Side-chain changes in a minibinder against a bacterial ArsR family transcriptional regulator

Target, the ArsR family regulator: MNPLLEAIFGNRTAAWVLLFLQSYGEGHALRIAKTFGLGLNMTQRQLKRLEEAGVLISRRVGNVRLFSFNERNPTVRNLQPFLEAELSSLPEETQQQYFRQRQRPRQTGKPLVIHG

Starting binder, 81 residues: SREEVARGTRKTVEAIYESLEESGAPDGAMALKEFFLGQVENAKSKEQLLKNLEAFMNFLKGAGLNKAYEAVKELYEVVSQ

Backbone model:
């Protein structure tokens, strides 16, 4: 019985949360929900489930809680390349609509996500 | 061949459901299947498909989803011919 697998794949909101975090590195519930047109309560629930299962970690920044991947977890480190493959496999319209980083010139210190 | 890839894809979907049920996480099978099918259907090249399948195999193996891993490994071999 693997509670990580249950948390990761529990529903489609969890899938969007994971893709957001793979693409943007971190996020808080409201931004994730707004990005995909998801319910805020369900998004919060999935973030909490993922943190409790050890997939995500979070920190408080002002009035929001920012989530990111728990990279000390080996299952998470194996999950990230699979999620990257998923992002690169999405139709270009979907990538441009939901997963484009901010529209600005590339900046030093931010790697370009290359889809093969 | 396209028929061999389609058959391997169907076997992989079946194995995904079996593996997640056996691991006590059956509710996740639909999401994992949708990721997998999208990665097969939308791959832009044989090289991209093989890279996607390799990442999937590594995740499946590390997560202990052995039936799904073996099915994807078979599909990888069919695609790489």
């Amino acid at each position: 019985m693997n509670p990580l697998l249950e948390a990761i794949f529990g529903n489609r909101t969890a899938a969007w949360v994971l893709l957001f975090l793979q693409s943007y590195g971190e996020g808080h519930a409201l931004r994730i929900a707004k990005t995909f047109g998801l319910g805020l309560n369900m998004t919060q629930r999935q973030l909490k489930r993922l943190e409790e299962a050890g997939v995500l970690i979070s920190r408080r920044v002002g009035n929001v809680r920012l989530f990111s991947f728990n990279e000390r977890n080996p299952t998470v480190r194996n999950l990230q390349p699979f999620l990257e493959a998923e992002l690169s496999s999405l139709p270009e319209e979907t990538q441009q609509q939901y997963f484009r980083q901010r529209q600005r010139p590339r900046q030093t210190g931010k790697p370009l996500v290359i889809h093969g | 061949s396209r028929e061999e890839v389609a058959r391997g894809t169907r076997k992989t979907v079946e194995a995904i459901y079996e593996s997640l049920e056996e691991s006590g996480a059956p509710d996740g099978a639909m999401a994992l299947k949708e990721f997998f099918l999208g990665q097969v259907e939308n791959a832009k090249s044989k090289e991209q498909l093989l890279k996607n399948l390799e990442a999937f195999m590594n995740f499946l193996k590390g997560a202990g989803l052995n039936k799904a891993y073996e099915a994807v490994k078979e599909l990888y071999e069919v695609v790489s011919q």

The site is mostly helical and joins two stretches of the target, M1 to L19 and T75 to S89. Target L5, F9, L79 and F82 offer hydrophobic surface, while R12, E86 and S89 offer polar partners. The binder meets them mainly through helices 2 and 3.

All structures and outcomes here are computed predictions about the interface, not measurements. Each step makes one or more changes to the template, meaning the best binder so far.

1. Q: Binder G38, in helix 2, only grazes target S89. What does G38N do? A: Predicted affinity increases greatly, and this variant becomes the template. The asparagine forms a hydrogen bond with target E86, which probably helps. Replacing a flexible glycine may also steady the helix.

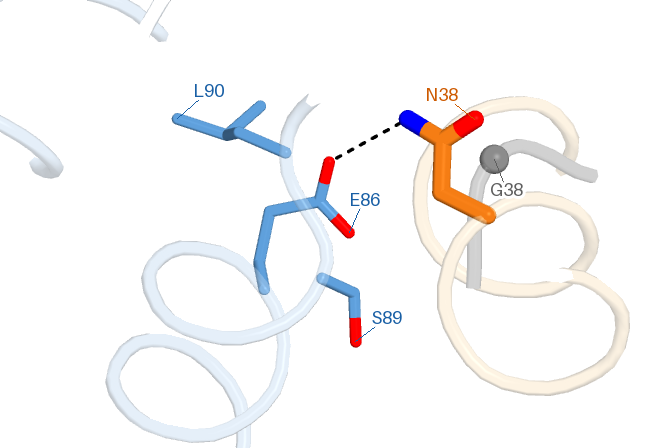
G38N with target E86, S89 and L90, showing the old residue in gray, the new side chain in orange and target residues in blue. Here and below, any dashes link polar atoms that lie close in one sampled model; the text follows the consensus of the predictions, so the two can differ.

2. Q: Binder G24 lies in a loop and brushes target M1. How does G24I fare? A: It comes out behind in the prediction. The isoleucine rests against target E6 and F9, and binder A63 replaces A25 against target L5. The loop may need glycine's flexibility more than it needs added contact.

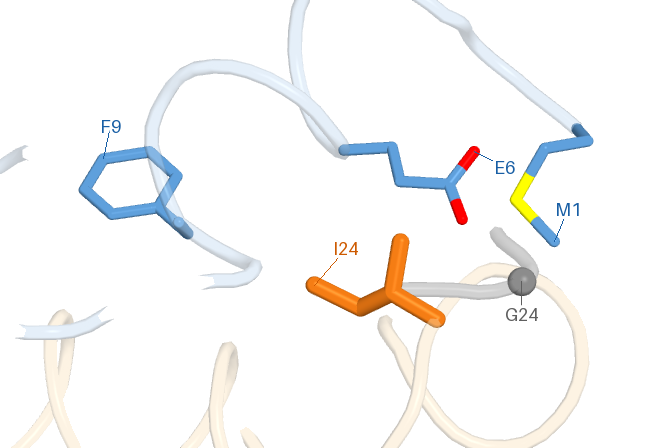
G24I beside target M1, E6 and F9.

3. Q: In binder helix 2, D27 skims target F9 and G10. Binder Q39 lies against target F82, A85, E86 and S89, hydrogen bonding to E86 and the F82 backbone. What follows from D27M+Q39S? A: Predicted binding is sharply reduced, and the template stays. No reliable model of the complex emerges. Serine may be too short to reach glutamine's partners, though the two changes cannot be judged separately.

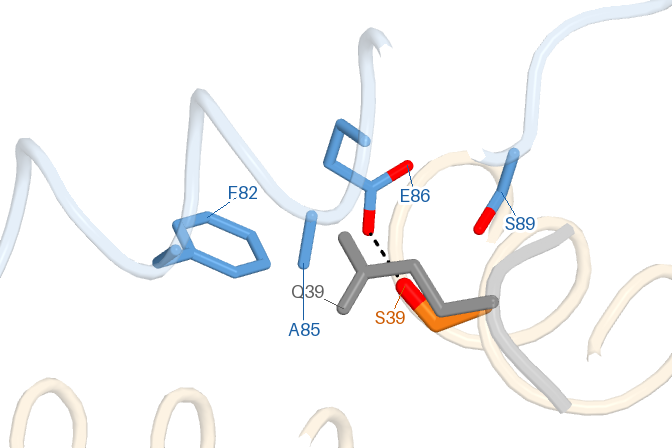
Q39S with target F82, A85, E86 and S89.

4. Q: In binder helix 3, N58 lightly touches target N78, while F59 nestles among target F9, N78, L79 and F82. What about N58M+F59K? A: The pair is predicted to weaken binding greatly and is dropped. The binder cannot be placed with confidence. Burying a charged lysine in a hydrophobic patch is a plausible cause, although the methionine may contribute.

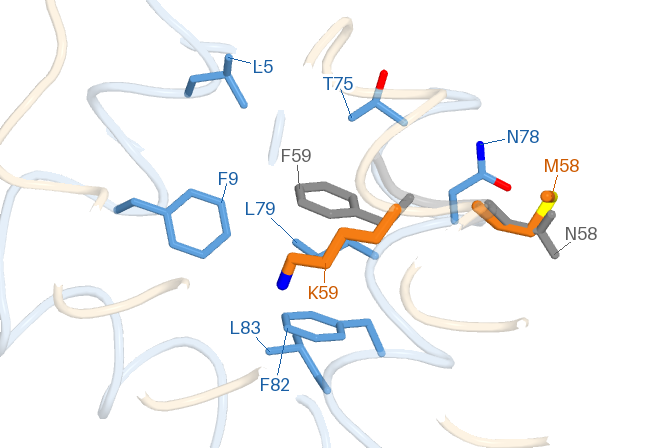
N58M+F59K laid onto the earlier design's pose, near target F9, N78, L79 and F82.

5. Q: Binder L32, in helix 2, sits against target F9 and F82. How does L32Y compare? A: Predicted binding is essentially unchanged, so leucine stays. Tyrosine keeps those partners and adds target I8 and A15. Elsewhere, binder L20, S23 and D27 gain contacts, but A25 leaves target L5 and G28 loses its backbone hydrogen bond to target F9. The gains and losses may cancel.

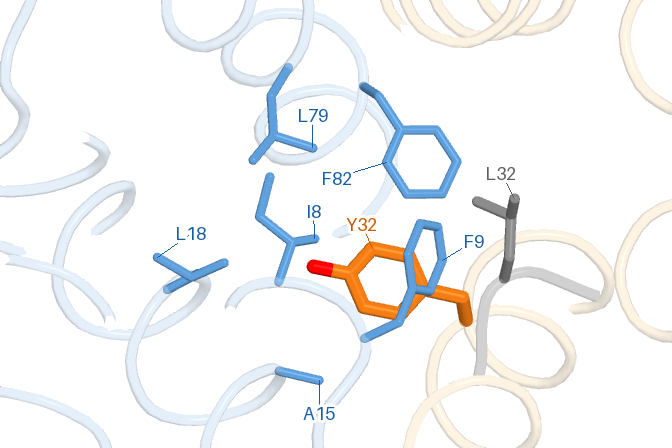
L32Y among target I8, F9, A15 and F82.

6. Q: With binder L32 still against target F9 and F82, what does L32R do? A: Predicted affinity decreases steeply, and the change is discarded. The bound arrangement becomes uncertain. Since bulky tyrosine fits here, the likely trouble is arginine's charge in a nonpolar setting.

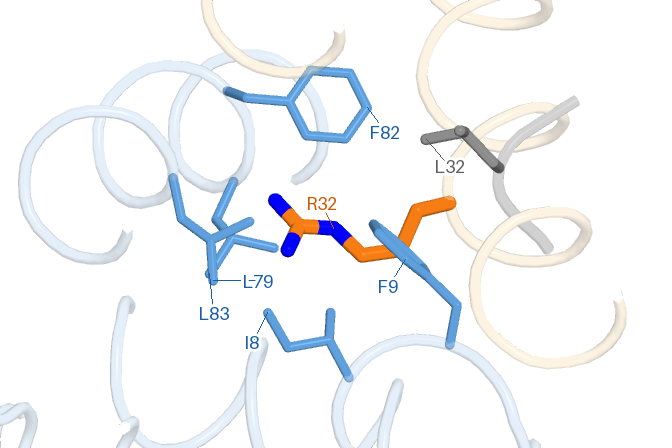
L32R laid onto the earlier design's pose, near target I8, F9, L79 and F82.

7. Q: Binder M30, in helix 2, hardly reaches target R12, and binder F56, in helix 3, leans on target F82. What comes of M30E+F56L? A: Predicted binding is improved, and both changes enter the template. L56 still meets target F82, while E30 has no lasting target contact. Binder G28 loses its backbone bond to target F9, and binder F35 loses touch with target L19. These contacts do not explain the gain, and neither change can be credited alone.

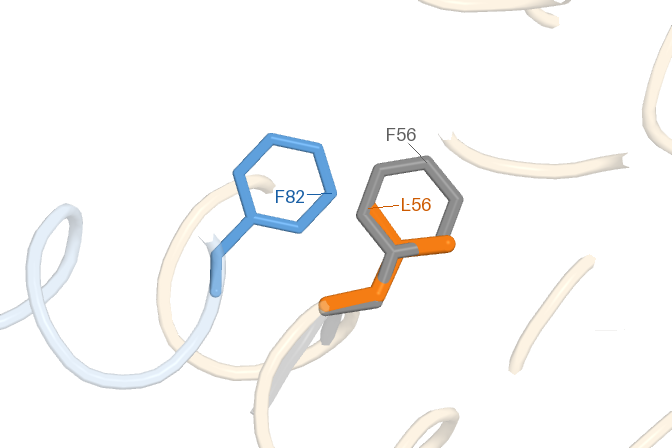
F56L next to target F82.

8. Q: Binder N58 makes only glancing contact with target N78. What is the effect of N58D? A: It is predicted to weaken binding and is not kept. Aspartate touches target N78 just as lightly, and binder F35 regains target L19. The added negative charge may be unfavorable, but the contacts offer no clear explanation.

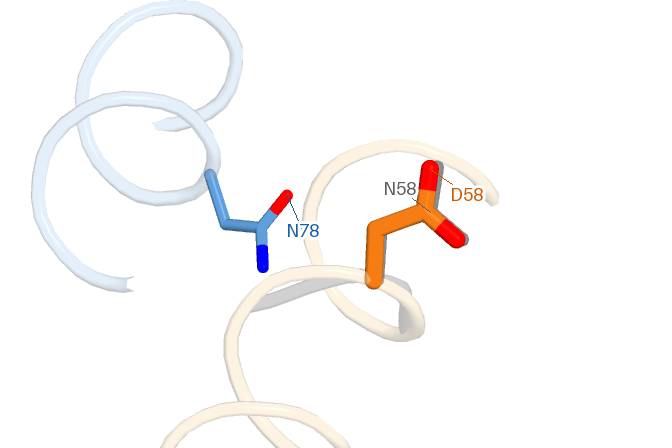
N58D next to target N78.

9. Q: Binder A31, in helix 2, rests on target F9. Where does A31I land? A: It comes out ahead in the prediction and joins the template. Isoleucine keeps target F9 and extends to N11, R12 and A15, while binder F35 gives up target A15. The larger hydrophobic side chain probably fills space that alanine leaves open.

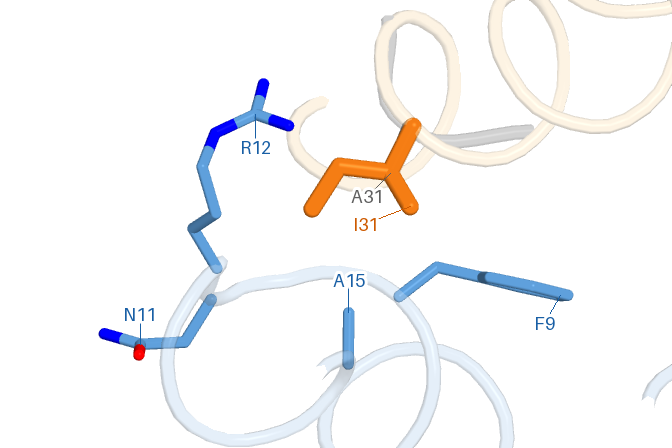
A31I with target F9, N11, R12 and A15.

10. Q: Binder F35, in helix 2, contacts target L19, F82 and E86, and binder F59 contacts target F9, N78, L79 and F82. How does F35H+F59I fare? A: It falls far behind in the prediction, leaving the template as it is. There is no trustworthy complex to inspect. Isoleucine may fill the space of the F59 ring poorly, but this step alone cannot separate that from the histidine's effect.

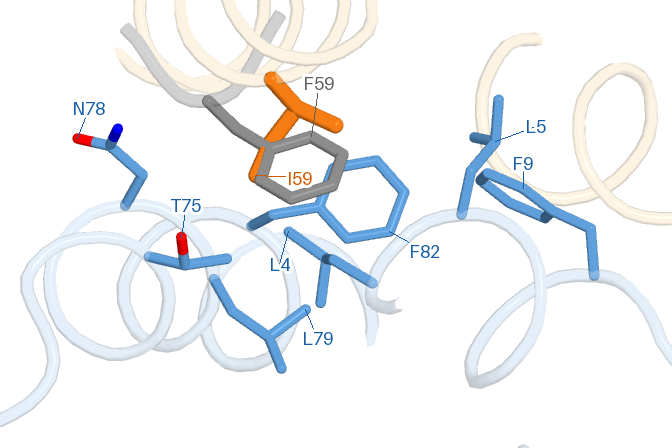
F59I among target L5, F9, N78, L79 and F82.

11. Q: Binder N38 touches and hydrogen bonds to target E86, while binder F59 sits among target F9, N78, L79 and F82. What does N38L+F59H do? A: Predicted binding is greatly reduced, and neither change is kept. The binder's placement is unresolved. Leucine's side chain cannot hydrogen bond, and histidine brings polarity to a hydrophobic patch, so either or both could be responsible.

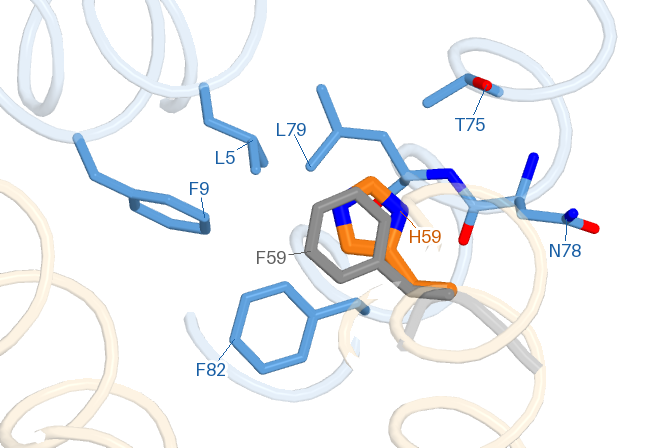
F59H laid onto the earlier design's pose, near target F9, N78, L79 and F82.

12. Q: Binder Q39 lies along target F82, A85 and E86, hydrogen bonding to E86 and the F82 backbone. What happens with Q39H? A: Predicted affinity decreases, so glutamine stays. Histidine keeps the same neighbors and a bond to target E86, but its backbone partner switches from F82 to E86. Binder N38 gains target S89, and binder N52 loses target A85. The rigid ring may fit this spot less comfortably.

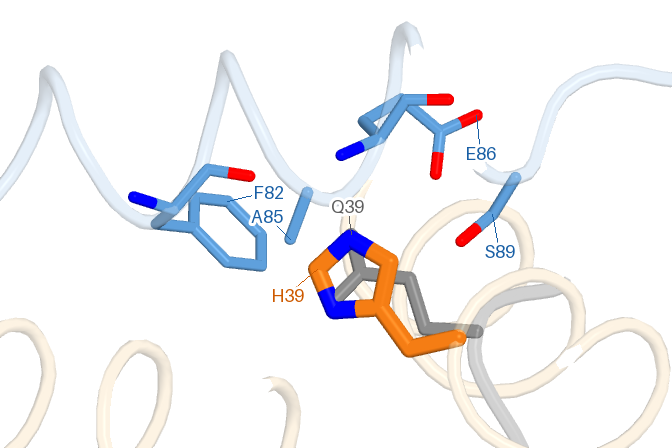
Q39H with target F82, A85, E86 and S89.

13. Q: Binder N52, in helix 3, sits against target A85. How does N52I compare? A: It comes out behind in the prediction and is set aside. Isoleucine scarcely reaches target A85, while binder N42 and F59 lose packing against target S89 and F82, respectively. The branched side chain may shift how the helices sit on the target.

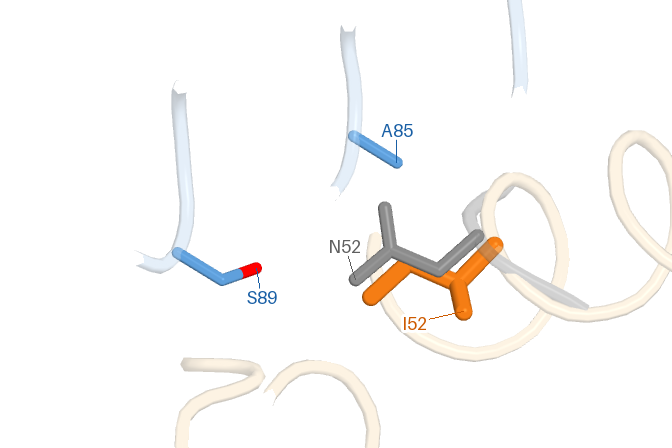
N52I beside target A85 and S89.

14. Q: Binder L32 meets target F9 and F82, and binder Q39 meets target F82, A85 and E86 through packing and hydrogen bonds. What about L32F+Q39Y? A: Predicted affinity decreases sharply, and the template stands. Both rings keep the old packing partners, and Y39 bonds to the target F82 backbone but not to E86. Binder G28, N38 and N52 gain contacts, while A25 loses target L5 and E6, and I31 loses target F9. Two larger rings may disturb the fit, though neither is tested alone.

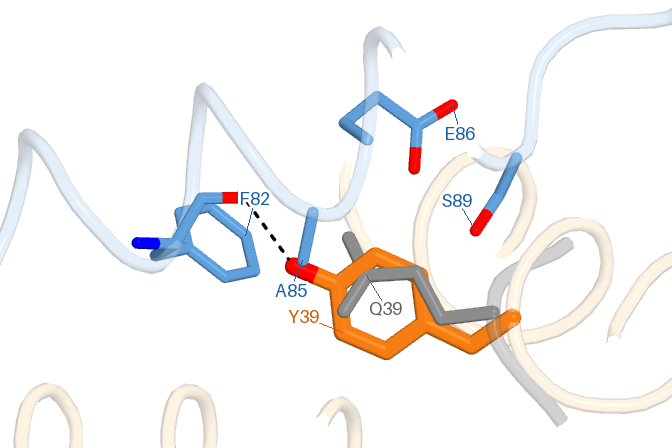
Q39Y with target F82, A85, E86 and S89.

15. Q: Binder G28, in helix 2, now only brushes target F9 and G10. What does G28W do? A: It is predicted to weaken binding, so glycine remains. Tryptophan spreads over target M1, L5, E6, F9 and G10, and binder S23 and A63 gain contacts. However, binder A25 loses target L5 and E6, and binder I31 loses target N11. So large a ring may crowd this end of the interface.

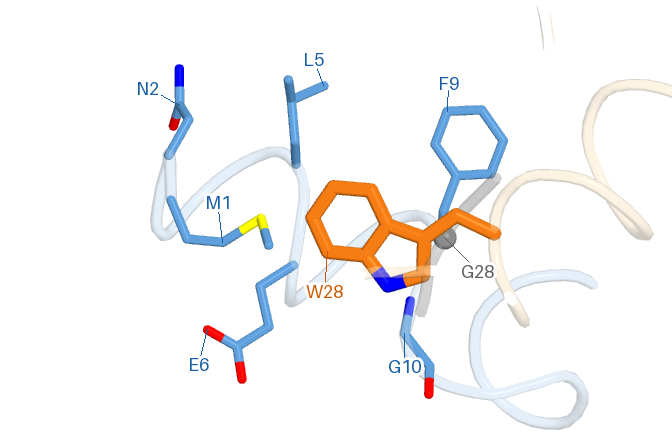
G28W among target M1, L5, E6, F9 and G10.

16. Q: Binder D27 grazes target F9 and G10, and binder L65, in a loop, rests on target L5. How does D27L+L65V fare? A: Predicted binding is reduced, and the pair is dropped. L27 lies against target G10 and N11, and V65 still meets target L5. Binder G28 and A63 gain backbone hydrogen bonds, while A25 leaves target L5. The contacts do not single out a cause.

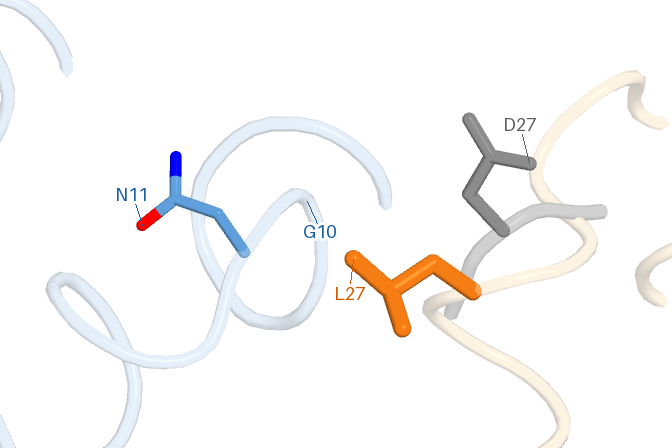
D27L near target G10 and N11, with the old binder laid onto the new pose.

17. Q: Binder D27 and G28 both skim target F9 and G10. What comes of D27Y+G28L? A: The prediction is about level, and the template is retained. Y27 touches and hydrogen bonds to target E6, and L28 covers target L5, E6 and F9. Binder A25 and I31 lose the same contacts as with G28W, so those losses alone seem not to decide the outcome. Here the new contacts may offset them.

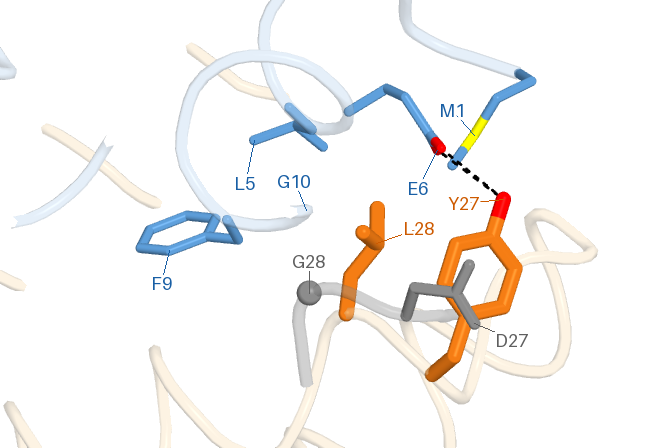
D27Y+G28L with target L5, E6, F9 and G10.

18. Q: Binder D27 still has only slight contact with target F9 and G10. What is the effect of D27H? A: Predicted affinity is about the same, and aspartate stays. Histidine merely brushes target E6, F9 and G10, suggesting that neither side chain contributes much at this edge.

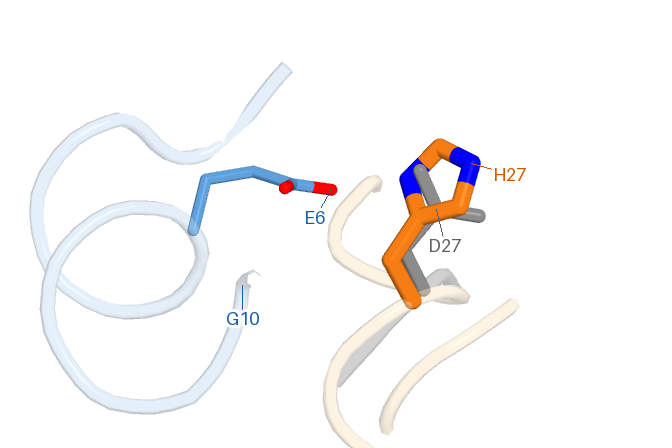
D27H beside target E6 and G10.

19. Q: Binder F35 contacts target L19, F82 and E86. Binder Q39 contacts target F82, A85 and E86, bonding to E86 and the F82 backbone. What does F35H+Q39I do? A: Predicted binding is roughly unchanged, so the template stays. H35 lies against target F9, F82 and E86 and hydrogen bonds to E86, while I39 keeps glutamine's packing without its bonds. Histidine may take over the polar role. Its tolerance here also points toward F59I as the likelier problem in step 10.

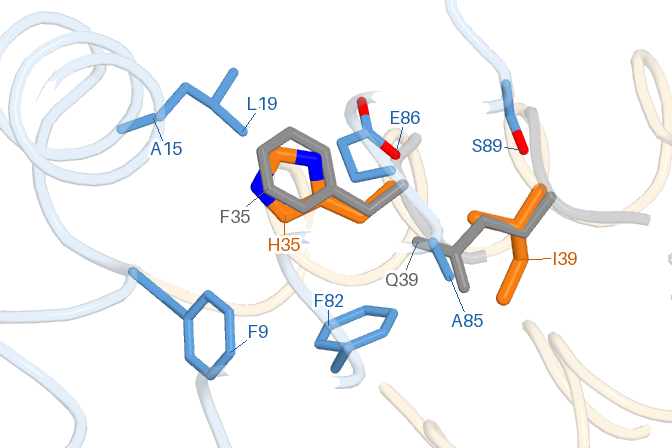
F35H+Q39I with target F9, L19, F82, A85 and E86.

The best design overall is the template from step 9, carrying M30E+A31I+G38N+F56L. It comes out far ahead of the start in the prediction, and its interface is modelled with confidence.

Final binder: SREEVARGTRKTVEAIYESLEESGAPDGAEILKEFFLNQVENAKSKEQLLKNLEALMNFLKGAGLNKAYEAVKELYEVVSQ

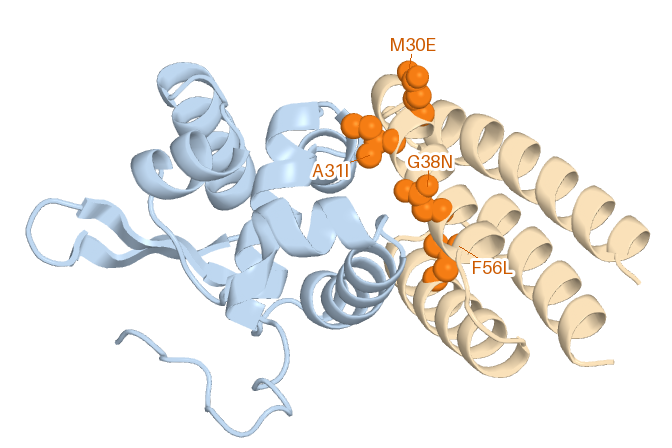
The whole final complex, with the target pale blue, the binder pale orange and side chains that differ from the start as orange spheres.

The predictions favor a hydrophobic center over target F9 and F82, supplied by binder I31, L32, F35, L56 and F59. Isoleucine is preferred to alanine at 31, and position 32 accepts leucine or tyrosine. Phenylalanine is the safest choice at 59, since every variant replacing it falls far behind, although each also carries a second change.

Beside that center, they favor hydrogen bond donors facing target E86: asparagine at binder 38 and glutamine at 39, with F35H+Q39I a comparable alternative. Asparagine is also the preferred residue among those tried at binder 52 and 58. The final model retains the salt bridge from binder E34 to target R12 and the bond from binder N42 to the target S89 backbone, though neither binder residue is varied.

The predictions argue against positive charge in the hydrophobic center, rings at binder 39, isoleucine in the loop at 24 and tryptophan at 28. Extra contact near the target's N-terminus brings no predicted gain in these variants. They favor side chains that fill open space or meet a polar partner while preserving the packing around target F9 and F82.